Interviewer: A lysine on a helix of the target, an ACT domain-containing protein from a Candidatus Bathyarchaeota archaeon, sits among aspartates and aromatic rings of an antibody Fv.

The target sequence: MENEVVVIAVGKDKPGLVAGVTTMISKLKGNIEEMDQVVLRDVFVMSLLIKFLDSENLREPEELKEALISQGEKIGLKVHIYPLKDL

The starting Fv: VH: QVQLVQSGAEVKKPGASVKVSCKASGYTFTDYDINWMRQAPGQGLEWMGWIFTKYGIPTYADKFQGRVTFTLDTSISTAYMELSRLRSDDTAVYYCARDISDPDHPAVILDIWGQGTLVTVSS VL: DVVMTQSPLSLPVTLGQPASISCRSSQSSSQNRNDGAIHWYLQKPGQSPQLLIYLESYRFSGVPDRFSGSGSGTDFTLKISRVEAEDVGVYYCMQALQAPFTFGQGTKLEIK

The predicted pose of the binder on its target:
Amino acid sequence: MENEVVVIAVGKDKPGLVAGVTTMISKLKGNIEEMDQVVLRDVFVMSLLIKFLDSENLREPEELKEALISQGEKIGLKVHIYPLKDL
Amino acid sequence: QVQLVQSGAEVKKPGASVKVSCKASGYTFTDYDINWMRQAPGQGLEWMGWIFTKYGIPTYADKFQGRVTFTLDTSISTAYMELSRLRSDDTAVYYCARDISDPDHPAVILDIWGQGTLVTVSS
Amino acid sequence: DVVMTQSPLSLPVTLGQPASISCRSSQSSSQNRNDGAIHWYLQKPGQSPQLLIYLESYRFSGVPDRFSGSGSGTDFTLKISRVEAEDVGVYYCMQALQAPFTFGQGTKLEIK
Repeated sequence: MENEVVVIAVGKDKPGLVAGVTTMISKLKGNIEEMDQVVLRDVFVMSLLIKFLDSENLREPEELKEALISQGEKIGLKVHIYPLKDL
Repeated sequence: QVQLVQSGAEVKKPGASVKVSCKASGYTFTDYDINWMRQAPGQGLEWMGWIFTKYGIPTYADKFQGRVTFTLDTSISTAYMELSRLRSDDTAVYYCARDISDPDHPAVILDIWGQGTLVTVSS
Repeated sequence: DVVMTQSPLSLPVTLGQPASISCRSSQSSSQNRNDGAIHWYLQKPGQSPQLLIYLESYRFSGVPDRFSGSGSGTDFTLKISRVEAEDVGVYYCMQALQAPFTFGQGTKLEIK
């Protein structure tokens, strides 16, 4: 698997979102290399550079992408994923 | 009604293993993750790790890495914690707790705790 | 690891009087966002911990309004405006910003 991705998480701002995103990444065995966030009016925007470690339970790139999107939606965020190699 | 019900107290000898169960009811088991904590007699709370219930991916605190295993049986909405090579200082009450993640509660927040399982390790 | 330090560790209180418990984090939240993901739990004698306050200041459902939480950066406070007999137990702060999640040592509240 290509090991580095840029993740953009966007949604309505609320307390706890930074912790929610970082925990989501940790649950999927990602290592956060860099991150930043901004609030634009009431919109939370967070950008992350993540290196994913192989997981026994999520071995396919598409499966990992679907898991990230699904978990983002669970905490009220739309998640966009860009493999670093494609940028 | 949302609840977590744990298996009963256990007495073990040093070197043995123990497996504690945590059965969920009143909600969809794979919608929320399970965290494990312990509390030695007269001591505070210690986080042991979590299991991501949807995918079965465990995370262990470094202190327990190599001795603890978290597993699931989703068909009966049950999480398990197994601790091996028990020592006397593993004597504690072990708790499972539900992490409420939803659009209104995006961080890990442990809202429902099991009743606790006393594990006594003595020779 | 983030160390959570509570004070006092023992808190005898006269019934009907206020109580205050502090919790200090060894690491601050992010520099542009004051969102420490700090929660407060009460463990009554013989019971499991129960959630009181989440995300520094929000009362969990069913928690009386005499309980309040505040704080930012590294310093957090739980207050009880008027202590009642049912408030006896051990209070824990918890950080859930980054794993491993960690608890304070506990503050034992008792009626003197």

Designer: That is Lys27. Unprefixed residues belong to the target, H: and L: mark the antibody's heavy and light chains, and numbering is sequential along each chain. Every structure and outcome here is computed, not measured.

Interviewer: How would you classify the effect of H:Phe52 to Tyr?

Designer: Predicted binding decreases. Phenylalanine lies against Lys27, Leu28 and Gln71. Tyrosine adds a hydrogen bond to Gln71 but leaves Lys27, apparently a poor trade.

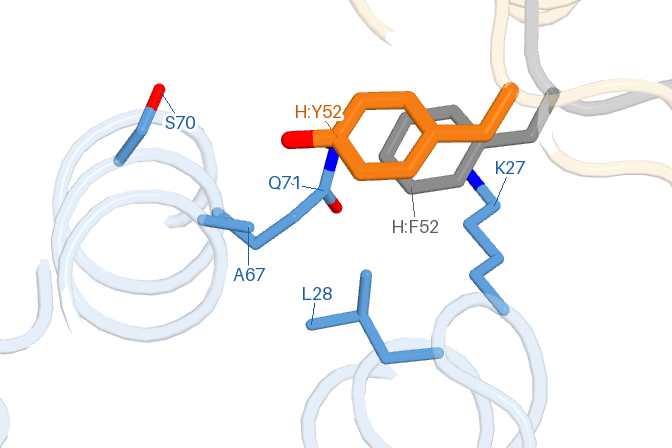
H:Phe52 to Tyr, old side chain gray and new orange, with target residues including Lys27, Leu28 and Gln71 in blue. Here and below, any dashes link polar atoms that lie close in one sampled model; the discussion ignores those that don't recur across predictions.

Interviewer: Is H:Pro103 to Glu likely to reinforce the interaction?

Designer: Yes, it is predicted to, and this becomes the baseline. This CDR-H3 position keeps its backbone hydrogen bond to Lys14, adds one to Lys74's backbone and meets Ile75 and Gly76. Proline lacks a backbone NH, so gaining one may matter more than the charge.

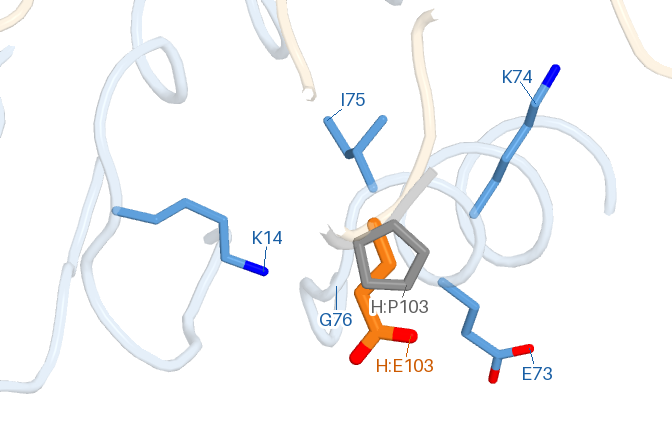
H:Pro103 to Glu, with Lys14, Lys74, Ile75 and Gly76.

Interviewer: Is complex formation favoured or disfavoured by H:Phe52 to Glu?

Designer: Strongly disfavoured, in the prediction. Glutamate leaves Lys27 and Leu28 and only grazes Gln71. Salt bridges appear elsewhere, but this spot seems to need nonpolar bulk.

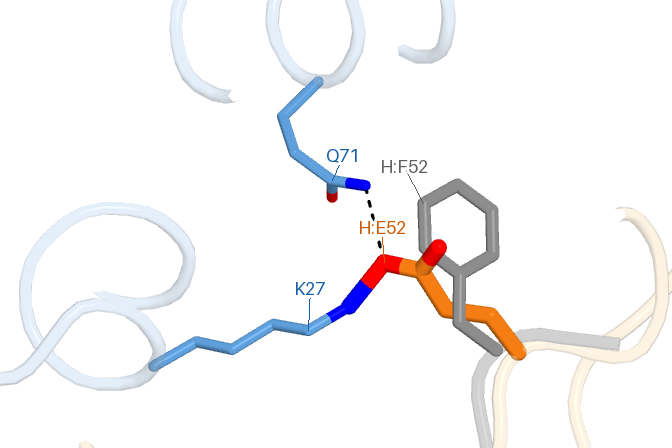
H:Phe52 to Glu near Lys27 and Gln71, with the old binder overlaid on the new pose.

Interviewer: Is it true that H:Phe52 to Met with H:Glu103 to Ala would leave binding unaffected?

Designer: No, predicted binding rises, and both enter the baseline. Methionine, flexible and nonpolar, keeps contact with Lys27, Leu28 and Gln71. Alanine gives up Ile75 and Gly76 but retains the backbone bonds, suggesting the acid is dispensable. Neither substitution can be credited alone.

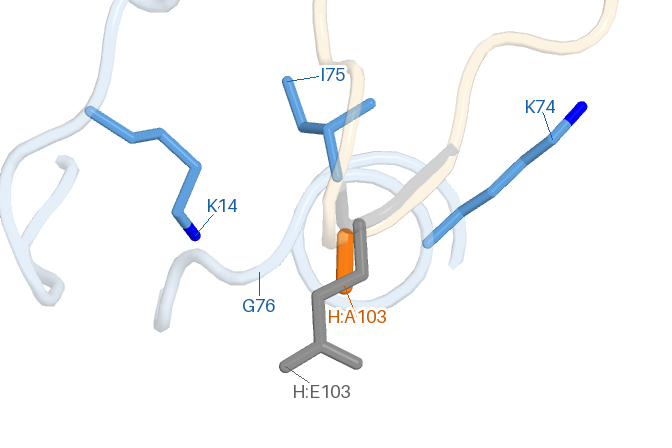
H:Glu103 to Ala, with Lys14, Lys74, Ile75 and Gly76.

Interviewer: Does H:Ile109 to Arg with L:Ser30 to Leu leave binding unchanged?

Designer: Yes, essentially, as modelled, so neither is kept. H:109 has no lasting target contact in either form, and leucine only brushes Met35, which serine does not reach.

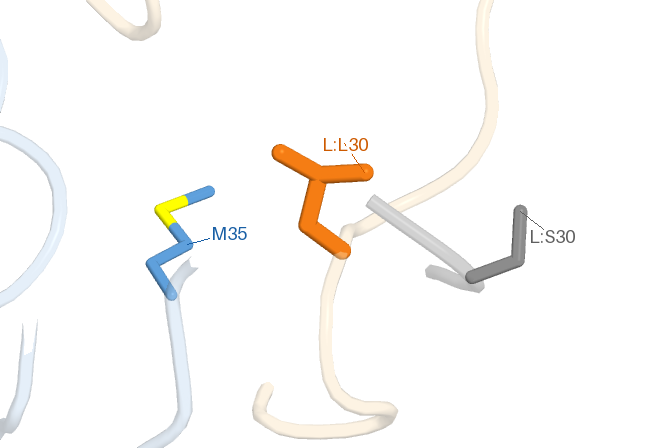
L:Ser30 to Leu, with Met35.

Interviewer: Does binding increase, decrease or hold with H:Ile57 to Gln and H:Ile100 to Ser?

Designer: Computed binding increases, and both join the baseline. Isoleucine at H:57 rests on Lys29 and Leu58. Glutamine keeps Lys29 and hydrogen-bonds to Ser55 and the backbones of Glu56 and Asn57, so its amide appears to suit this polar loop. H:100 makes no steady contact either way, though it could contribute indirectly.

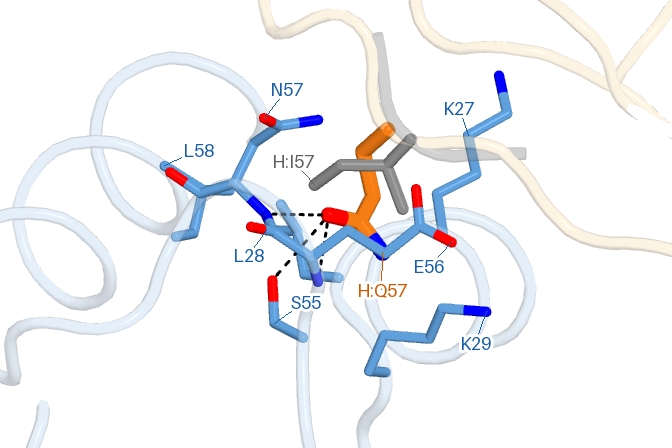
H:Ile57 to Gln, with Lys29 and Ser55 through Leu58.

Interviewer: Would H:Lys54 to His with H:Ser101 to Tyr reinforce the interaction?

Designer: No, they are predicted to undermine it. Histidine loses lysine's hydrogen bond to Ser70. Where serine skims Lys27 and Lys74, tyrosine engages Gly20, Thr23 and Ile75, but H:Trp50 loses Thr23 and H:Tyr55 loses Asn57 and Gln71. The added bulk may displace existing contacts.

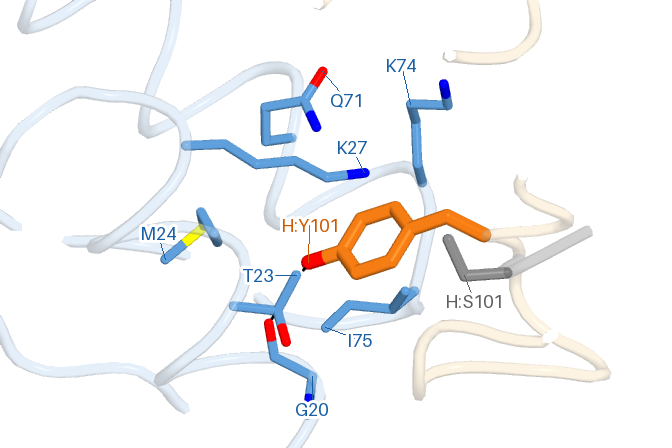
H:Ser101 to Tyr, with Gly20, Thr23 and Ile75.

Interviewer: Does H:Lys54 to Thr favour or disfavour the complex?

Designer: Neither, in the prediction, and lysine stays. Threonine drops the Ser70 bond and hardly reaches Gln71, which suggests that bond is worth little.

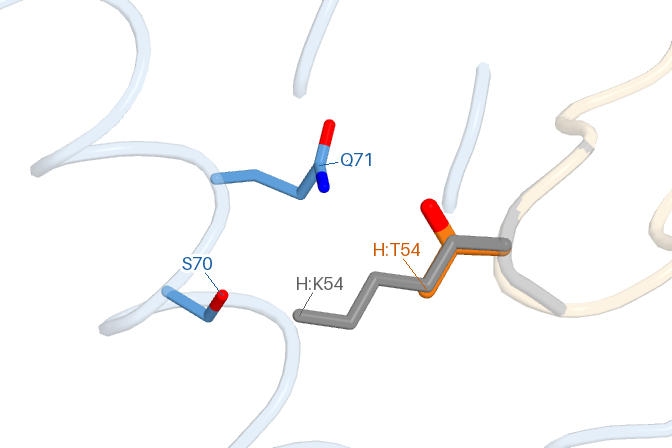
H:Lys54 to Thr, with Ser70 and Gln71.

Interviewer: Would H:Asp102 to Trp leave binding unaffected?

Designer: No, modelled binding drops. Aspartate only skirts Lys74 and Ile75, whereas tryptophan leans on Met24 and Gln71. Meanwhile H:Gln57 loses its bonds to the Glu56 and Asn57 backbones, perhaps because fitting the large ring shifts the antibody.

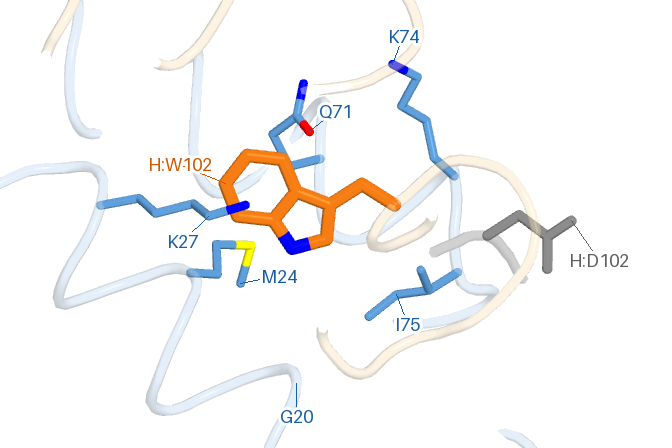
H:Asp102 to Trp, with Met24, Gln71, Lys74 and Ile75.

Interviewer: Is binding unchanged by H:Lys54 to Val with L:Ala96 to Arg?

Designer: No, predicted binding goes down sharply. The Ser70 bond disappears, as it does harmlessly with threonine, and H:Gln57 again lets go of the loop backbone. L:96 only grazes Ala19 and Thr23 in either form, so the local contacts do not explain so large a fall.

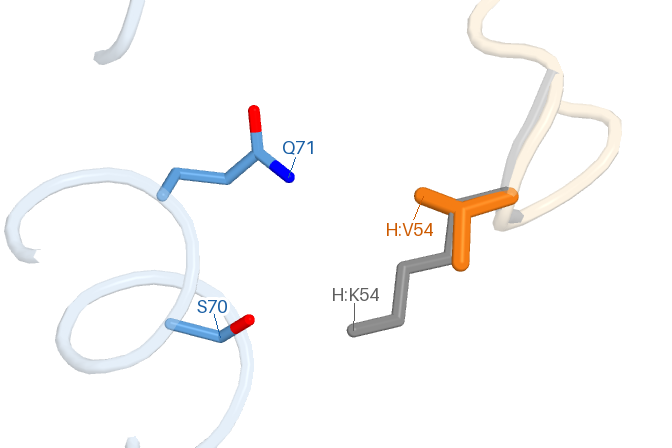
H:Lys54 to Val, with Ser70 and Gln71.

Interviewer: How do you classify H:Met52 to Phe with H:Gln57 to Asn?

Designer: As a large decrease in predicted binding. Phenylalanine touches the same residues as methionine, but asparagine loses Lys29 and glutamine's hydrogen bonds, while H:Tyr55 sheds Asn57, Leu58 and Gln71. An amide one carbon shorter probably cannot reach the loop, although the substitutions are not separated here.

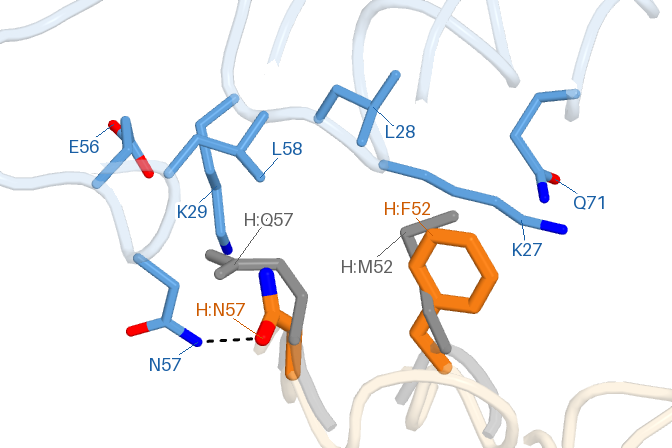
H:Gln57 to Asn and H:Met52 to Phe, with Lys27, Lys29, Asn57 and Gln71.

Interviewer: Is the interaction likely to be reinforced by H:Asp99 to Arg?

Designer: No, it is predicted to be severely undermined. A salt bridge to Lys27 gives way to a positive charge beside that lysine. Repulsion is the likely cause, and H:Met52 also comes away from Leu28 and Gln71.

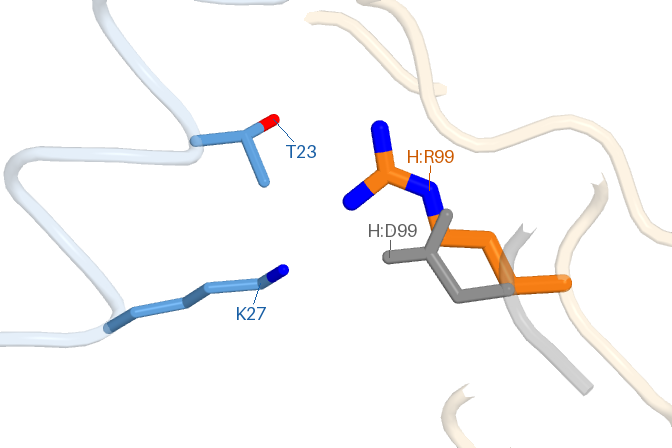
H:Asp99 to Arg, with Thr23 and Lys27.

Interviewer: Is complex formation favoured by H:Lys54 to Pro with L:Phe101 to Met?

Designer: Modelled formation is about the same, and the baseline stands. The Ser70 bond again looks expendable, and either side chain at L:101 makes only glancing contact with Thr23.

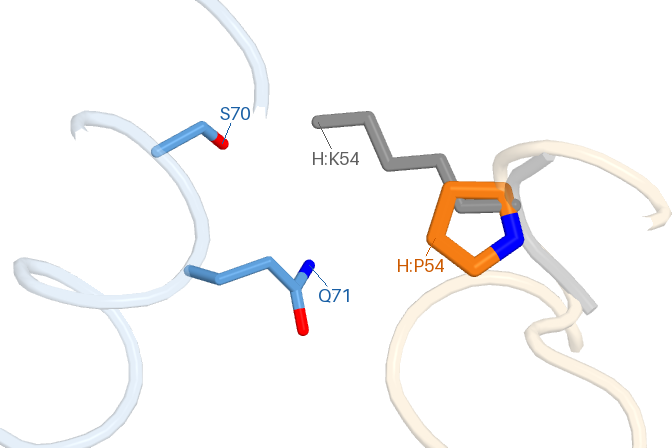
H:Lys54 to Pro, with Ser70 and Gln71.

Interviewer: Is it true that H:Ala107 to Leu with H:Val108 to Ile leaves binding unaffected?

Designer: No, binding is expected to drop. Alanine fits against Gly16 and valine against Thr23, yet leucine merely skims Gly16, Ala19 and Gly20, and isoleucine has no stable contact. This helix face seems to suit small side chains.

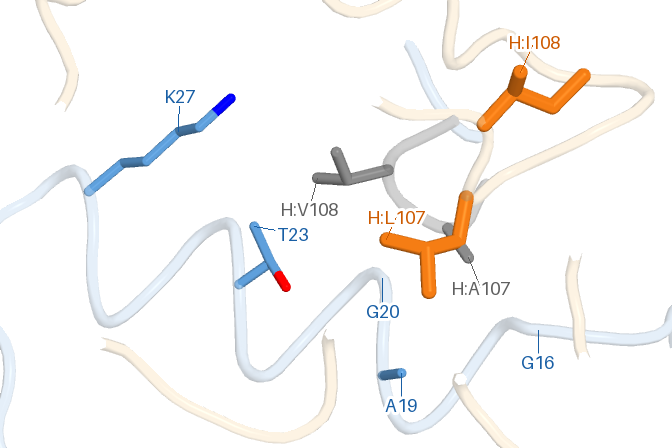
H:Ala107 to Leu and H:Val108 to Ile, with Gly16, Ala19, Gly20 and Thr23.

Interviewer: Does H:Ser101 to Asp with L:Arg33 to Pro leave binding unchanged?

Designer: No, computed binding goes down. Aspartate gains a salt bridge to Lys74 and contact with Ile75. Proline forfeits arginine's salt bridge to Asp13, its bond to the Lys14 backbone and its fit against Gln37 and Phe44, which plausibly outweighs the gain.

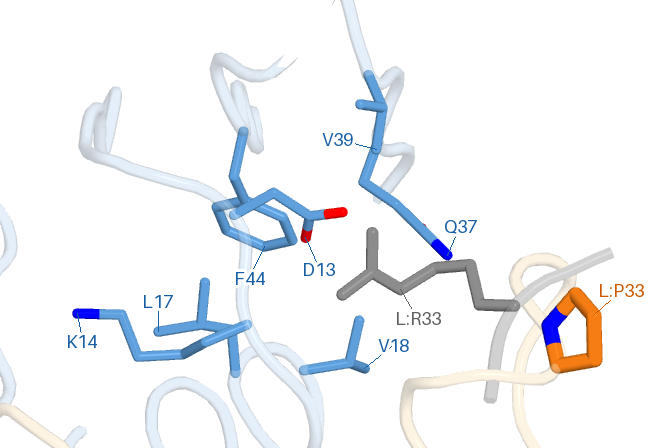
L:Arg33 to Pro, with Asp13, Lys14, Gln37 and Phe44.

Interviewer: Is binding increased, decreased or unchanged by L:Tyr58 to His?

Designer: Essentially unchanged in the prediction, so tyrosine stays. Histidine loses the contact with Pro15, but L:Leu55 picks it up, possibly compensating.

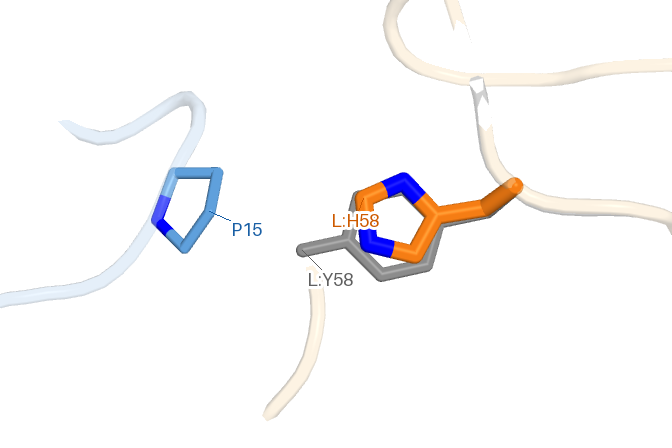
L:Tyr58 to His, with Pro15.

Interviewer: Are H:Tyr55 to Met and L:Arg33 to Leu together likely to reinforce the interaction?

Designer: No, the modelled interaction weakens. Methionine keeps Ala67 but swaps Leu58, Gln71 and the Asn57 bond for Leu28 and Arg59. Leucine, being uncharged, cannot pair with Asp13 as arginine does and scarcely touches it. Either substitution could be responsible.

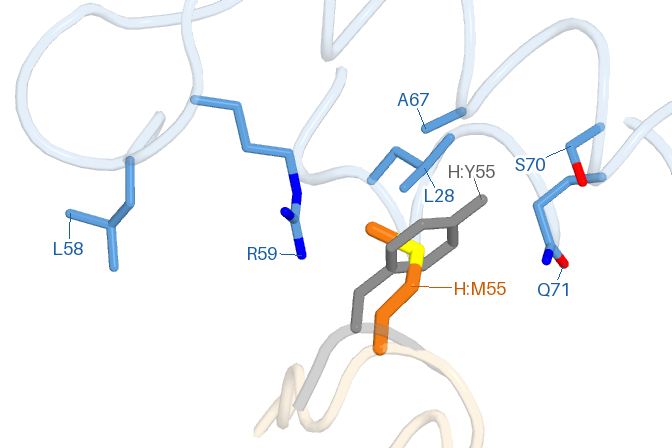
H:Tyr55 to Met, with Leu28, Leu58, Arg59 and Ala67.

Interviewer: Does H:Trp50 to Tyr with H:Gln57 to Arg favour or disfavour the complex?

Designer: The prediction disfavours it heavily. Tryptophan spans Thr23, Ser26 and Lys27, while the smaller tyrosine keeps only Lys27. Arginine bonds to the Lys27 backbone but abandons Lys29 and Ser55 through Asn57. Both losses may contribute.

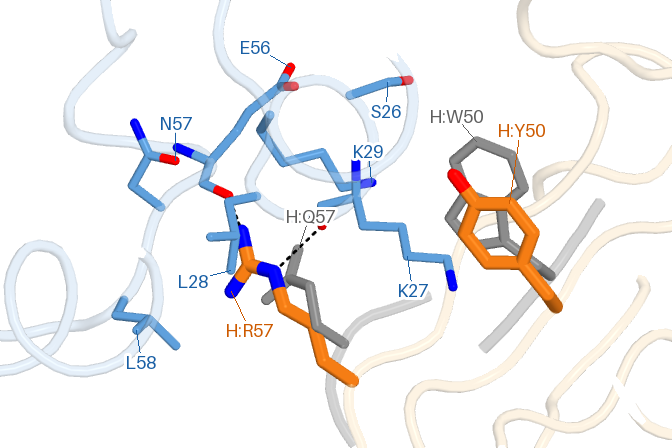
H:Gln57 to Arg and H:Trp50 to Tyr, with Ser26, Lys27, Lys29 and Asn57.

Interviewer: Which design is best overall?

Designer: The baseline from round six, carrying H:Phe52 to Met, H:Ile57 to Gln, H:Ile100 to Ser and H:Pro103 to Ala. It is predicted to bind far better than the start, with a confidently modelled interface.

Its sequence: VH: QVQLVQSGAEVKKPGASVKVSCKASGYTFTDYDINWMRQAPGQGLEWMGWIMTKYGQPTYADKFQGRVTFTLDTSISTAYMELSRLRSDDTAVYYCARDSSDADHPAVILDIWGQGTLVTVSS VL: DVVMTQSPLSLPVTLGQPASISCRSSQSSSQNRNDGAIHWYLQKPGQSPQLLIYLESYRFSGVPDRFSGSGSGTDFTLKISRVEAEDVGVYYCMQALQAPFTFGQGTKLEIK

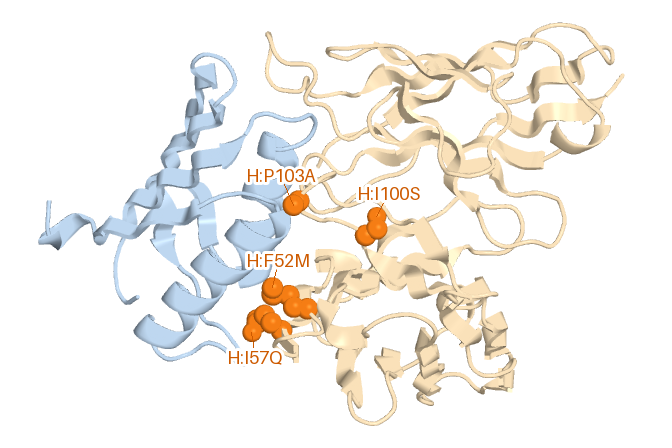
The whole final complex, target pale blue and binder pale orange, with side chains that differ from the start as orange spheres.

Interviewer: What does this target want from a binder?

Designer: The predictions favour surrounding Lys27 with acids at H:33 and H:99, a broad tryptophan at H:50 and a nonpolar side chain such as methionine at H:52. For the loop from Ser55 to Leu58, they favour glutamine's reach and amide at H:57, beside H:Tyr55. In CDR-H3 they prefer a backbone at H:103 free to bond with Lys74, and small residues at H:107 and H:108. On the light chain, they favour keeping L:Arg33 against Asp13.

H:54 and L:58 appear to tolerate some substitution. The predictions argue against a positive charge at H:99, polar ends at H:52, and bulky rings at H:101 or H:102, whose new contacts come with losses elsewhere. Preferences drawn from paired substitutions are less certain than those from single ones.